Redesigning an antibody against a helix-turn-helix protein

The target was an HTH cro/C1-type domain-containing protein, or possibly one domain of it. The binding site spanned helices and loops near its N-terminus, middle and C-terminus.

Target sequence: MTDLGLYLAKKSINKAEVSRRTGISKSRLSQLSGNDTTKLRADELYLIALAIDANPCELLREICKDLKLLRV

Starting antibody Fv: VH: QVQLVQSGAEVKKPGSSVKVSCKASGGSLDNYVISWVRQAPGQGLEYLGYISPNIDDENYNEKFKGRVTITADKSTSTAYMELSSLRSEDTAVYYCARTDVYSKSGYHSMDVWGQGTMVTVSS VL: DVVMTQSPLSLPVTLGQPASISCRSSQSLLNHNRVNKLNWFQQRPGQSPRRLIYKASNRSSGVPDRFSGSGSGTDFTLKISRVEAEDVGVYYCMQSIQTPYTFGQGTKLEIK

The two are predicted to dock like this:
């Protein structure tokens, strides 16, 4: 499960309701939840955050919490 | 702390179905992703799919898409895997495994496993 | 599907000697956070699998420090610094970068 998938699982959200409110298909949401190779677009992140009454900035920070700049 | 207890061994005829249960004790399914993995005698591990009961989300290995159904009953803290149209090649030990969504180690890592359920398909 | 290839498939080792198991994937296991979505499992004879390593290099709780994981991208290694009798079993790597999640073929570790 991806970082997005884990975040959604913690929030006890309804996938069908998120799909309805965002226009993102249930199939696409499942792919985003299970596959790191399915790339999350910025607009999808924004819409998902709104549909679950979350701050888009907080969602971004949570799914990128382990990301660091390269040391050169 | 959390244990996964699976239903007992089953002997089935070709063409029938089997439904294996996996009960979480010491916690609820709300915080878990339940995965199913099988192992044929003397063979390696094969992923079947998962369910995330909190978000009504299921994922299946396409190899089994038409034959496998994974469900959960949150009121009994029990997940189920049903395999239909059984063949002799489906003879295996079937495991459930969990990922705790709040664990820092929990990225579909299957950190707790059930004891396994032997399913034998023979005529 | 992501193909996971383990080497060797059979690993006889003398007690107290080191062991090394290789795992290669058909594509990178790095996610957007540069985290390797690779796990190692141990299955002792007659038992369920047990997770040893997650995120390529993190030991699970209760796993002895003689076990270590390393590697990144497509090439990974599990090392046992000093093999003990209780280490007999089959070791599997597994990727969780994309569904279906897949395992290596397994490496059977035996004491000579």
């Amino acid at each position: 499960m991806t970082d997005l998938g884990l975040y959604l699982a913690k929030k006890s959200i309804n996938k069908a309701e998120v799909s309805r409110r965002t226009g993102i298909s249930k199939s696409r949401l499942s792919q985003l939840s299970g596959n790191d190779t399915t790339k999350l677009r910025a607009d999808e992140l924004y819409l998902i955050a709104l549909a679950i009454d979350a701050n888009p900035c907080e969602l971004l920070r949570e799914i990128c919490k382990d990301l660091k700049l390269l040391r050169v | 702390q959390v244990q996964l207890v699976q239903s007992g061994a089953e002997v089935k005829k070709p063409g029938s179905s089997v439904k294996v249960s996996c009960k979480a004790s010491g916690g609820s399914l709300d915080n878990y992703v339940i995965s199913w993995v099988r192992q044929a005698p003397g063979q390696g591990l094969e992923y079947l799919g998962y369910i995330s009961p909190n978000i009504d989300d299921e994922n299946y290995n396409e190899k089994f898409k038409g034959r496998v159904t994974i469900t959960a009953d949150k009121s009994t803290s029990t997940a189920y895997m049903e395999l239909s149209s059984l063949r002799s090649e489906d003879t295996a030990v079937y495991y459930c495994a969990r990922t705790d969504v709040y664990s820092k180690s929990g990225y579909h890592s299957m950190d707790v496993w059930g004891q396994g359920t032997m399913v034998t398909v023979s005529s | 599907d992501v193909v996971m290839t383990q080497s060797p498939l059979s690993l006889p080792v003398t007690l107290g000697q080191p062991a090394s198991i290789s795992c290669r994937s058909s594509q990178s296991l790095l996610n957007h956070n540069r985290v390797n979505k690779l796990n190692w499992f141990q299955q002792r004879p007659g038992q369920s699998p047990r997770r040893l390593i997650y995120k390529a290099s993190n030991r699970s709780s209760g796993v002895p420090d003689r076990f270590s994981g390393s590697g990144s991208g497509t090439d990974f290694t599990l090392k046992i610094s000093r093999v003990e009798a209780e280490d007999v079993g089959v070791y599997y790597c597994m990727q969780s970068i994309q569904t279906p999640y897949t395992f290596g073929q397994g490496t059977k570790l035996e004491i000579k």

Residues are numbered sequentially along each chain, without an antibody numbering scheme. Initially, the heavy chain lay mainly against target residues Met1 to Lys15, while the light chain met target Met1, Asp3, the Gly34 to Thr37 loop and the stretch from Ile63 to Leu70. All structures and binding outcomes here were computed, and none was checked by experiment.

1. The heavy-chain p.Asp56Gly + p.Thr99Ile mutant looked like a better predicted binder than the starting design. In CDR-H2, position 56 only grazed target Lys15 before and after, but neighbouring Ile55 now rested against that lysine, while the loop lost contact with target Ser12 and Ile13. In CDR-H3, Ile99 brushed target Met1 and Leu6, where threonine had made no stable contact. Either glycine's flexibility or isoleucine's nonpolar surface may have helped. This mutant became the reference, the design to build on and compare against.

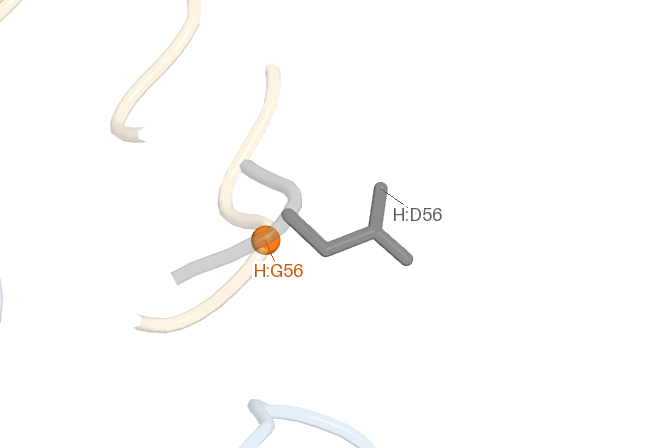
Heavy-chain p.Asp56Gly, old side chain gray and new orange, with no target residue (otherwise blue) close enough to draw. Dashes in these pictures mark polar contacts in a single prediction; the text follows the consensus of the predictions, so the two can differ.

2. With heavy-chain p.Tyr107Ser + light-chain p.Thr99Asp, predicted engagement with the target faded. Shortening the CDR-H3 tyrosine removed its hydrogen bond and packing with target Asp3. In CDR-L3, aspartate kept the backbone hydrogen bond to target Asn35 but lost threonine's side-chain bond to it and the contact with target Gly34. Heavy-chain Ile55 also let go of target Leu8 and Lys15. Neither substitution could be blamed alone, and both were dropped.

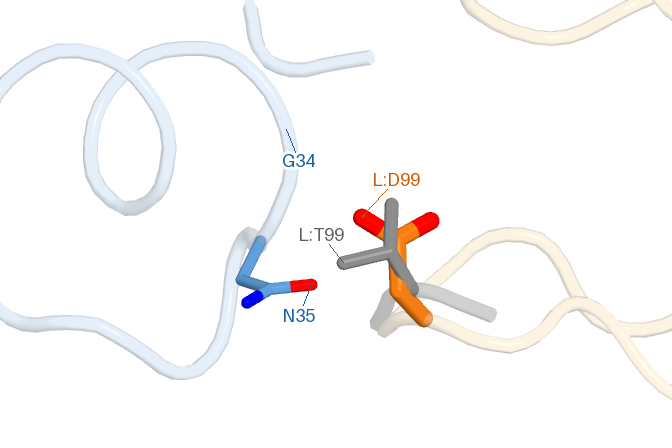
Light-chain p.Thr99Asp beside target Gly34 and Asn35.

3. In the heavy-chain p.Val33Ala mutant, predicted binding was diminished. This CDR-H1 valine had packed against target Met1, which alanine scarcely reached. The methionine probably needed the larger nonpolar surface, and valine stayed.

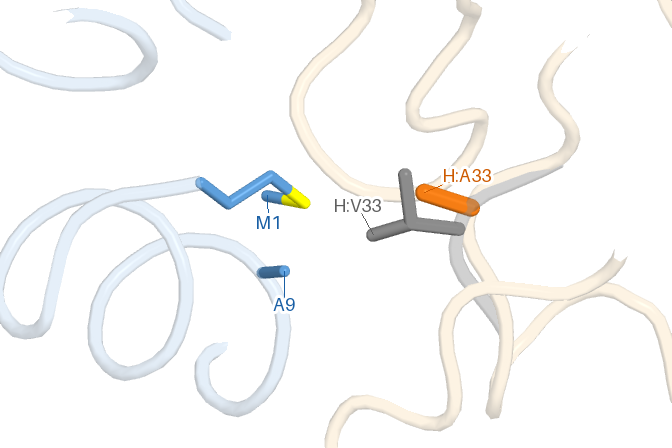
Heavy-chain p.Val33Ala with target Met1 and Ala9.

4. Heavy-chain p.Gly56Glu + light-chain p.Thr99Glu was evaluated for binding, and the prediction was strongly unfavorable. Heavy-chain Glu56 lost glycine's faint contact with target Lys15, and light-chain Glu99 kept only the backbone bond to target Asn35. An acid near target Asp36 might have been repelled, or CDR-H2 might have needed glycine's flexibility. Neither substitution was kept.

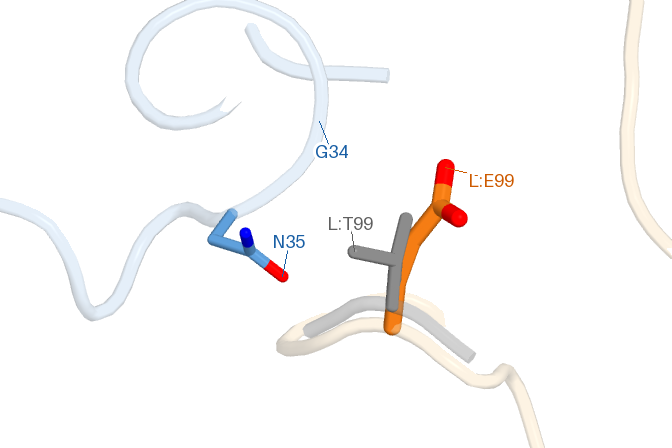
Light-chain p.Thr99Glu beside target Gly34 and Asn35.

5. The heavy-chain p.Ile55Val + light-chain p.Asn31Val + p.Lys37Leu + p.Ile97Arg mutant looked like a far worse predicted binder than the reference. Heavy-chain Ile55 had packed against target Leu8, Asn14 and Lys15. The replaced light-chain residues had converged on target Asp36: Asn31 by a hydrogen bond, Lys37 by a salt bridge and Ile97 by packing and a backbone bond. Removing polar partners from that acid was plausibly costly, but the mutant could not be placed reliably, so its contacts remained unknown. It was discarded.

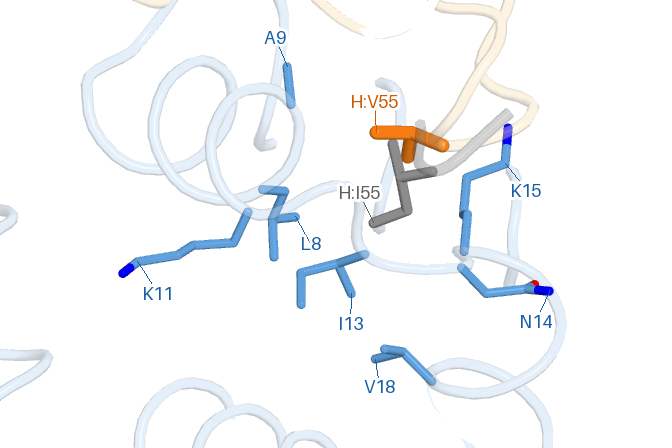
Heavy-chain p.Ile55Val with target residues including Leu8, Asn14 and Lys15.

6. With heavy-chain p.Asp57Glu + p.Glu58Gln + p.Tyr107Gln + light-chain p.Ile97Leu, modelled engagement fell sharply. In the heavy chain, Glu57 still bonded to target Ser30 but lost the salt bridge to target Lys15, suggesting that length mattered as well as charge. Gln58 lost its faint contacts, and Gln107 did not replace tyrosine's bond to target Asp3. Light-chain Leu97 held target Asp36 and added Thr37, but its CDR-L3 neighbours released target Gly34. The whole set was dropped.

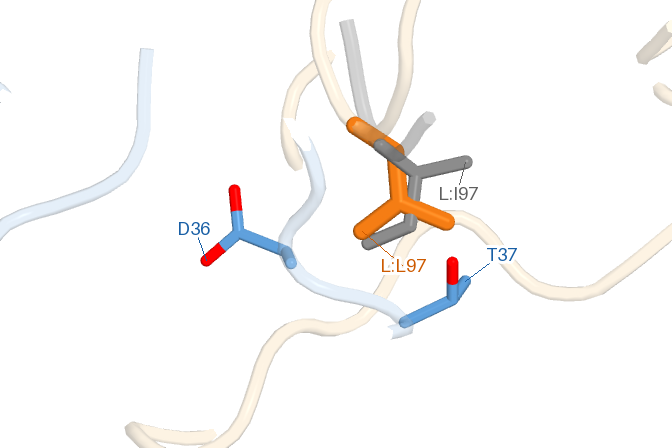
Light-chain p.Ile97Leu beside target Asp36 and Thr37.

7. In the heavy-chain p.Ile55Tyr mutant, predicted binding was enhanced. Like isoleucine, tyrosine lay against target Leu8, Asn14 and Lys15 and bonded backbone to backbone with Lys15, while heavy-chain Asn54 lost its bond to target Ala9. These contacts did not explain the gain, although a broad ring may have covered the same patch more fully. This mutant became the reference.

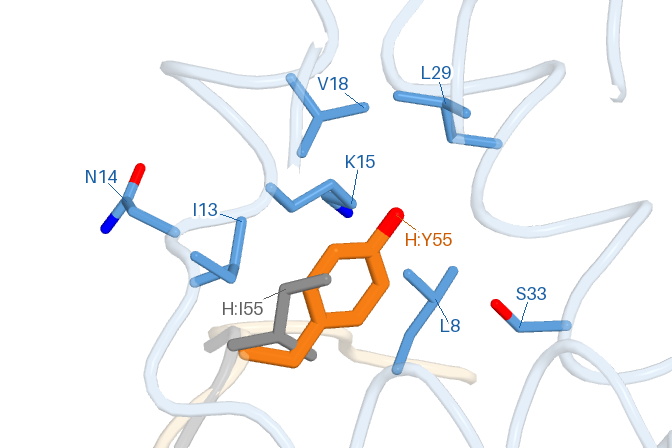
Heavy-chain p.Ile55Tyr with target residues including Leu8, Asn14, Lys15 and Val18.

8. For heavy-chain p.His108Tyr + light-chain p.Asn31Met, the computed effect on binding was unfavorable. In CDR-H3, tyrosine traded histidine's contact with target Leu6 for packing and a hydrogen bond with target Asp3. In CDR-L1, methionine still touched target Asp36 but could not donate asparagine's hydrogen bond. Light-chain His32 and Asn33 also lost their bonds to the backbone of target Ile63, and Asn33 its bond to target Asp3. These losses may have outweighed the new bond, and the reference stood.

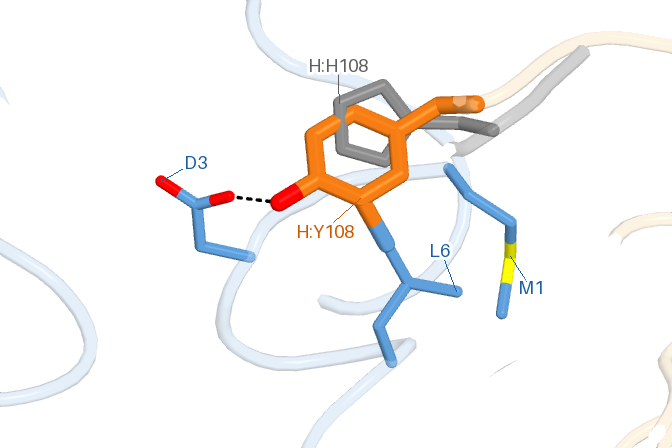
Heavy-chain p.His108Tyr with target Met1, Asp3 and Leu6.

9. The light-chain p.Asn31Arg mutant looked like a worse predicted binder than the reference. Arginine replaced the hydrogen bond to target Asp36 with salt bridges to target Asp3 and Asp36, yet light-chain His32 and Asn33 lost the same bonds as in the previous mutant. A long side chain here apparently unsettled CDR-L1 even when its charge suited the target. Asparagine stayed.

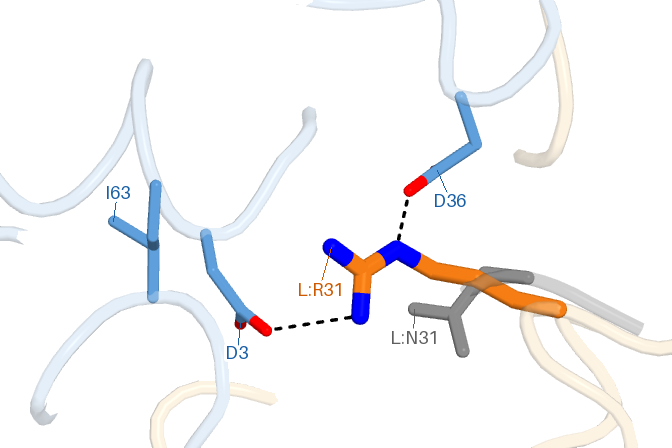
Light-chain p.Asn31Arg with target Asp3, Asp36 and Ile63.

10. With heavy-chain p.Ser105Asp, predicted engagement remained steady. Neither side chain made lasting contact with the target from this CDR-H3 position, so the added charge probably had little to act on. The substitution was not kept.

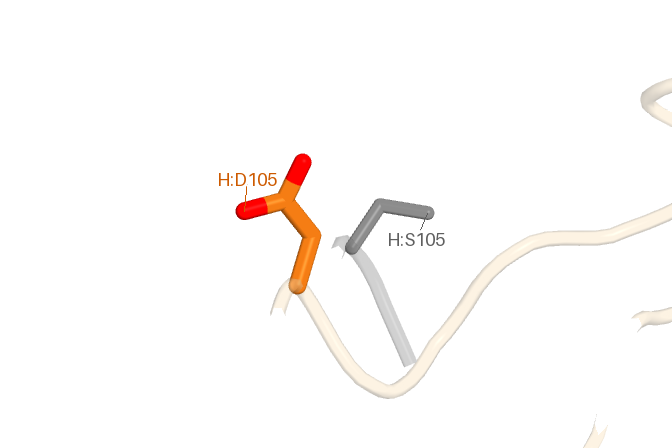
Heavy-chain p.Ser105Asp, with no target residue near enough to draw.

11. In the heavy-chain p.Glu58Asn + p.Tyr102Phe mutant, predicted binding was preserved. Position 58 stayed at the fringe of the site. In CDR-H3, phenylalanine lacked the hydroxyl for tyrosine's bond to the backbone of target Lys10 but still leaned on that residue, suggesting that the ring mattered more. The reference was unchanged.

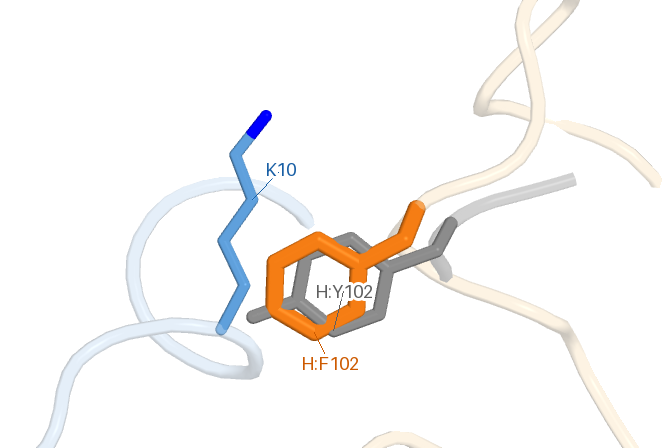
Heavy-chain p.Tyr102Phe beside target Lys10.

12. Heavy-chain p.Val101Pro + light-chain p.Ser96Asp was evaluated for binding, and the prediction was favorable. Proline kept valine's contacts with target Ala9 and Lys10 and added Leu6, and its ring may also have stiffened CDR-H3 against that helix. In CDR-L3, position 96 only skimmed target Met1 and Asp36 with either side chain. The contacts pointed toward proline, but neither substitution was tested alone. Both entered the reference.

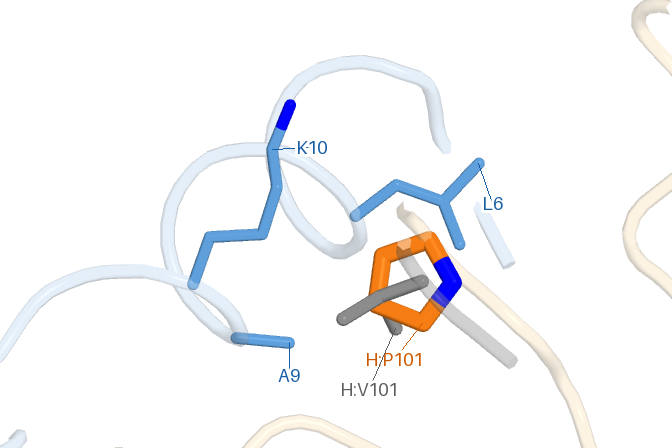
Heavy-chain p.Val101Pro with target Leu6, Ala9 and Lys10.

13. The heavy-chain p.Asp30Ser mutant looked like neither a better nor a worse predicted binder than the reference. Both side chains made only glancing contact with target Ala9, so the charge at this CDR-H1 position seemed unimportant. The reference kept aspartate.

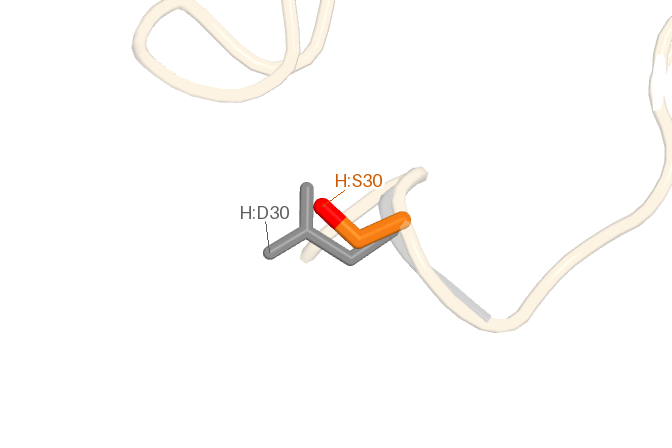
Heavy-chain p.Asp30Ser, with no target residue near enough to draw.

14. With heavy-chain p.Asp30Ser + p.Tyr55Phe + p.Tyr107Ser + light-chain p.His32Ser, predicted engagement intensified. In the heavy chain, Phe55 kept tyrosine's contacts and reached target Val18, a suitable partner for a nonpolar ring, while Asn54 regained its bond to target Ala9. Position 30 remained marginal, and Tyr107 had by now no stable contact to lose. Light-chain Ser32 gave up histidine's bond to target Ile63. Phenylalanine was a plausible but unproven source of the gain, and all four substitutions entered the reference.

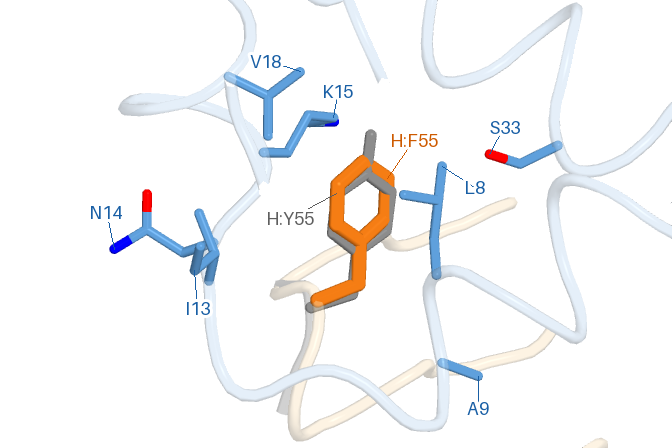
Heavy-chain p.Tyr55Phe with target residues including Leu8, Asn14, Lys15 and Val18.

15. In the heavy-chain p.Ser52Asp + light-chain p.Tyr101Arg mutant, predicted binding was diminished. The CDR-L3 tyrosine had bridged the backbones of target Met1 and Gly34, whereas arginine bonded only to Gly34, perhaps because a flexible chain could not mimic a rigidly held hydroxyl. Heavy-chain Asp52 made fuller contact with target Ala9, but nearby Asp57 lost its packing against target Lys15. Both substitutions were dropped.

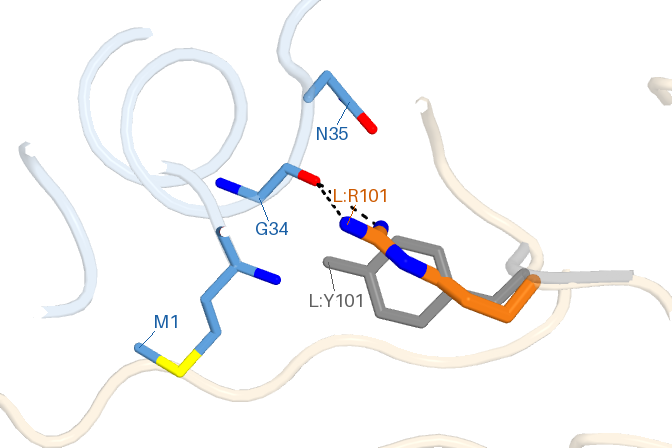
Light-chain p.Tyr101Arg with target Met1, Gly34 and Asn35.

16. For light-chain p.Thr99Ser, the computed effect on binding was neutral. Serine lost the contact with target Gly34 and kept only the backbone bond to target Asn35, just as aspartate and glutamate had. Those earlier mutants therefore more likely suffered from their negative charge or their accompanying substitutions than from these missing contacts. Threonine stayed.

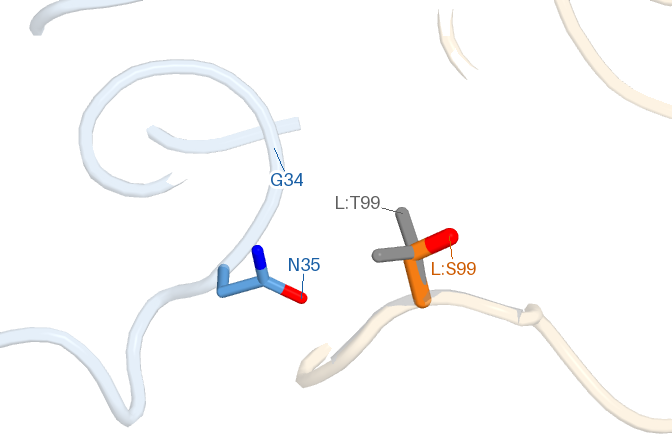
Light-chain p.Thr99Ser beside target Gly34 and Asn35.

17. The heavy-chain p.Asp57Leu + p.Ile99Thr mutant looked like a worse predicted binder than the reference. Leucine could form neither the salt bridge to target Lys15 nor the hydrogen bond to target Ser30, and settled against target Gly5 and Ser33 instead. Threonine lost the packing that Ile99 by then made with target Met1. Either loss could have been responsible, and the reference stood.

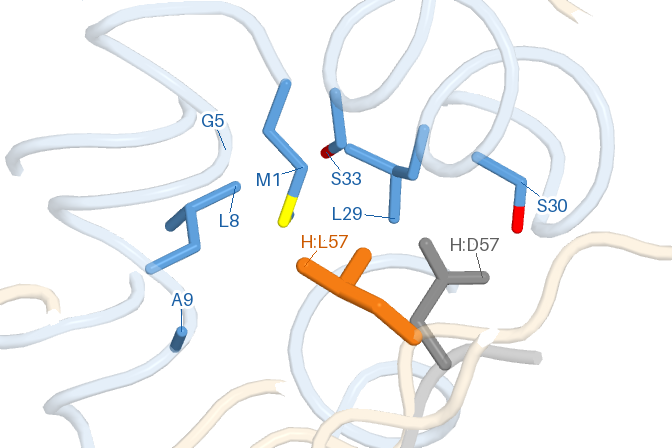
Heavy-chain p.Asp57Leu with target residues including Gly5, Ser30 and Ser33.

18. With heavy-chain p.Tyr50Asp + light-chain p.Asp96Lys, predicted engagement fell steeply. Replacing the CDR-H2 ring with a short acid removed its packing against target Met1, and heavy-chain Ile99 lost its own as well. Light-chain Lys96 still only skimmed target Met1 and Asp36. Uncovering the methionine was a likely cause, although the charge reversal could have contributed. The mutant was discarded.

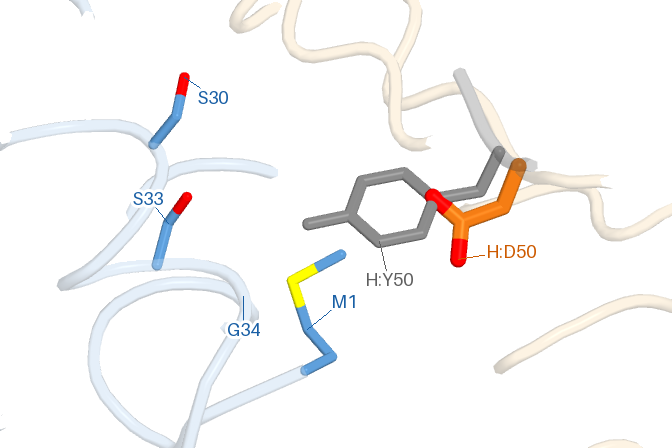
Heavy-chain p.Tyr50Asp with target Met1, Ser30, Ser33 and Gly34.

The best design was mutant 14, predicted to bind far better than the start, with a confidently modelled interface. Altogether it carried heavy-chain p.Asp30Ser + p.Ile55Phe + p.Asp56Gly + p.Thr99Ile + p.Val101Pro + p.Tyr107Ser and light-chain p.His32Ser + p.Ser96Asp.

Final sequence: VH: QVQLVQSGAEVKKPGSSVKVSCKASGGSLSNYVISWVRQAPGQGLEYLGYISPNFGDENYNEKFKGRVTITADKSTSTAYMELSSLRSEDTAVYYCARIDPYSKSGSHSMDVWGQGTMVTVSS VL: DVVMTQSPLSLPVTLGQPASISCRSSQSLLNSNRVNKLNWFQQRPGQSPRRLIYKASNRSSGVPDRFSGSGSGTDFTLKISRVEAEDVGVYYCMQDIQTPYTFGQGTKLEIK

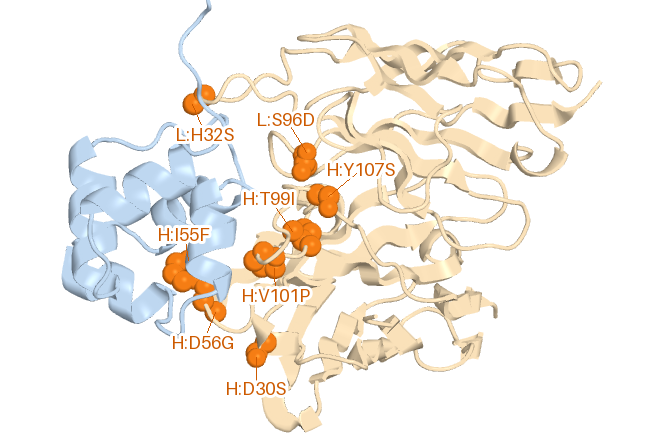
The final complex, target pale blue and binder pale orange, with side chains that differ from the start as orange spheres.

In the heavy chain, the predictions favored nonpolar cover for target Met1 from Val33, Tyr50 and Ile99, and an aromatic ring at position 55 against target Leu8, Asn14, Lys15 and Val18. They also favored a short acid at 57 for target Lys15 and Ser30, glycine at 56, and proline at 101 against the target's first helix. In the light chain, they favored compact, polar Asn31 and positive Lys37 at target Asp36, Tyr101 bridging target Met1 and Gly34, and a small hydroxyl side chain at 99, with Asn33 and Arg34 holding the target's C-terminal stretch. Of these preferences, only those at heavy-chain 33 and 55 and light-chain 31 and 99 were tested singly.

The predictions argued against shrinking the side chains around target Met1, lengthening light-chain 31 and, less certainly, replacing heavy-chain Asp57 or placing an acid at light-chain 99. They favored snug packing that left the polar network around target Asp36 and Lys15 intact.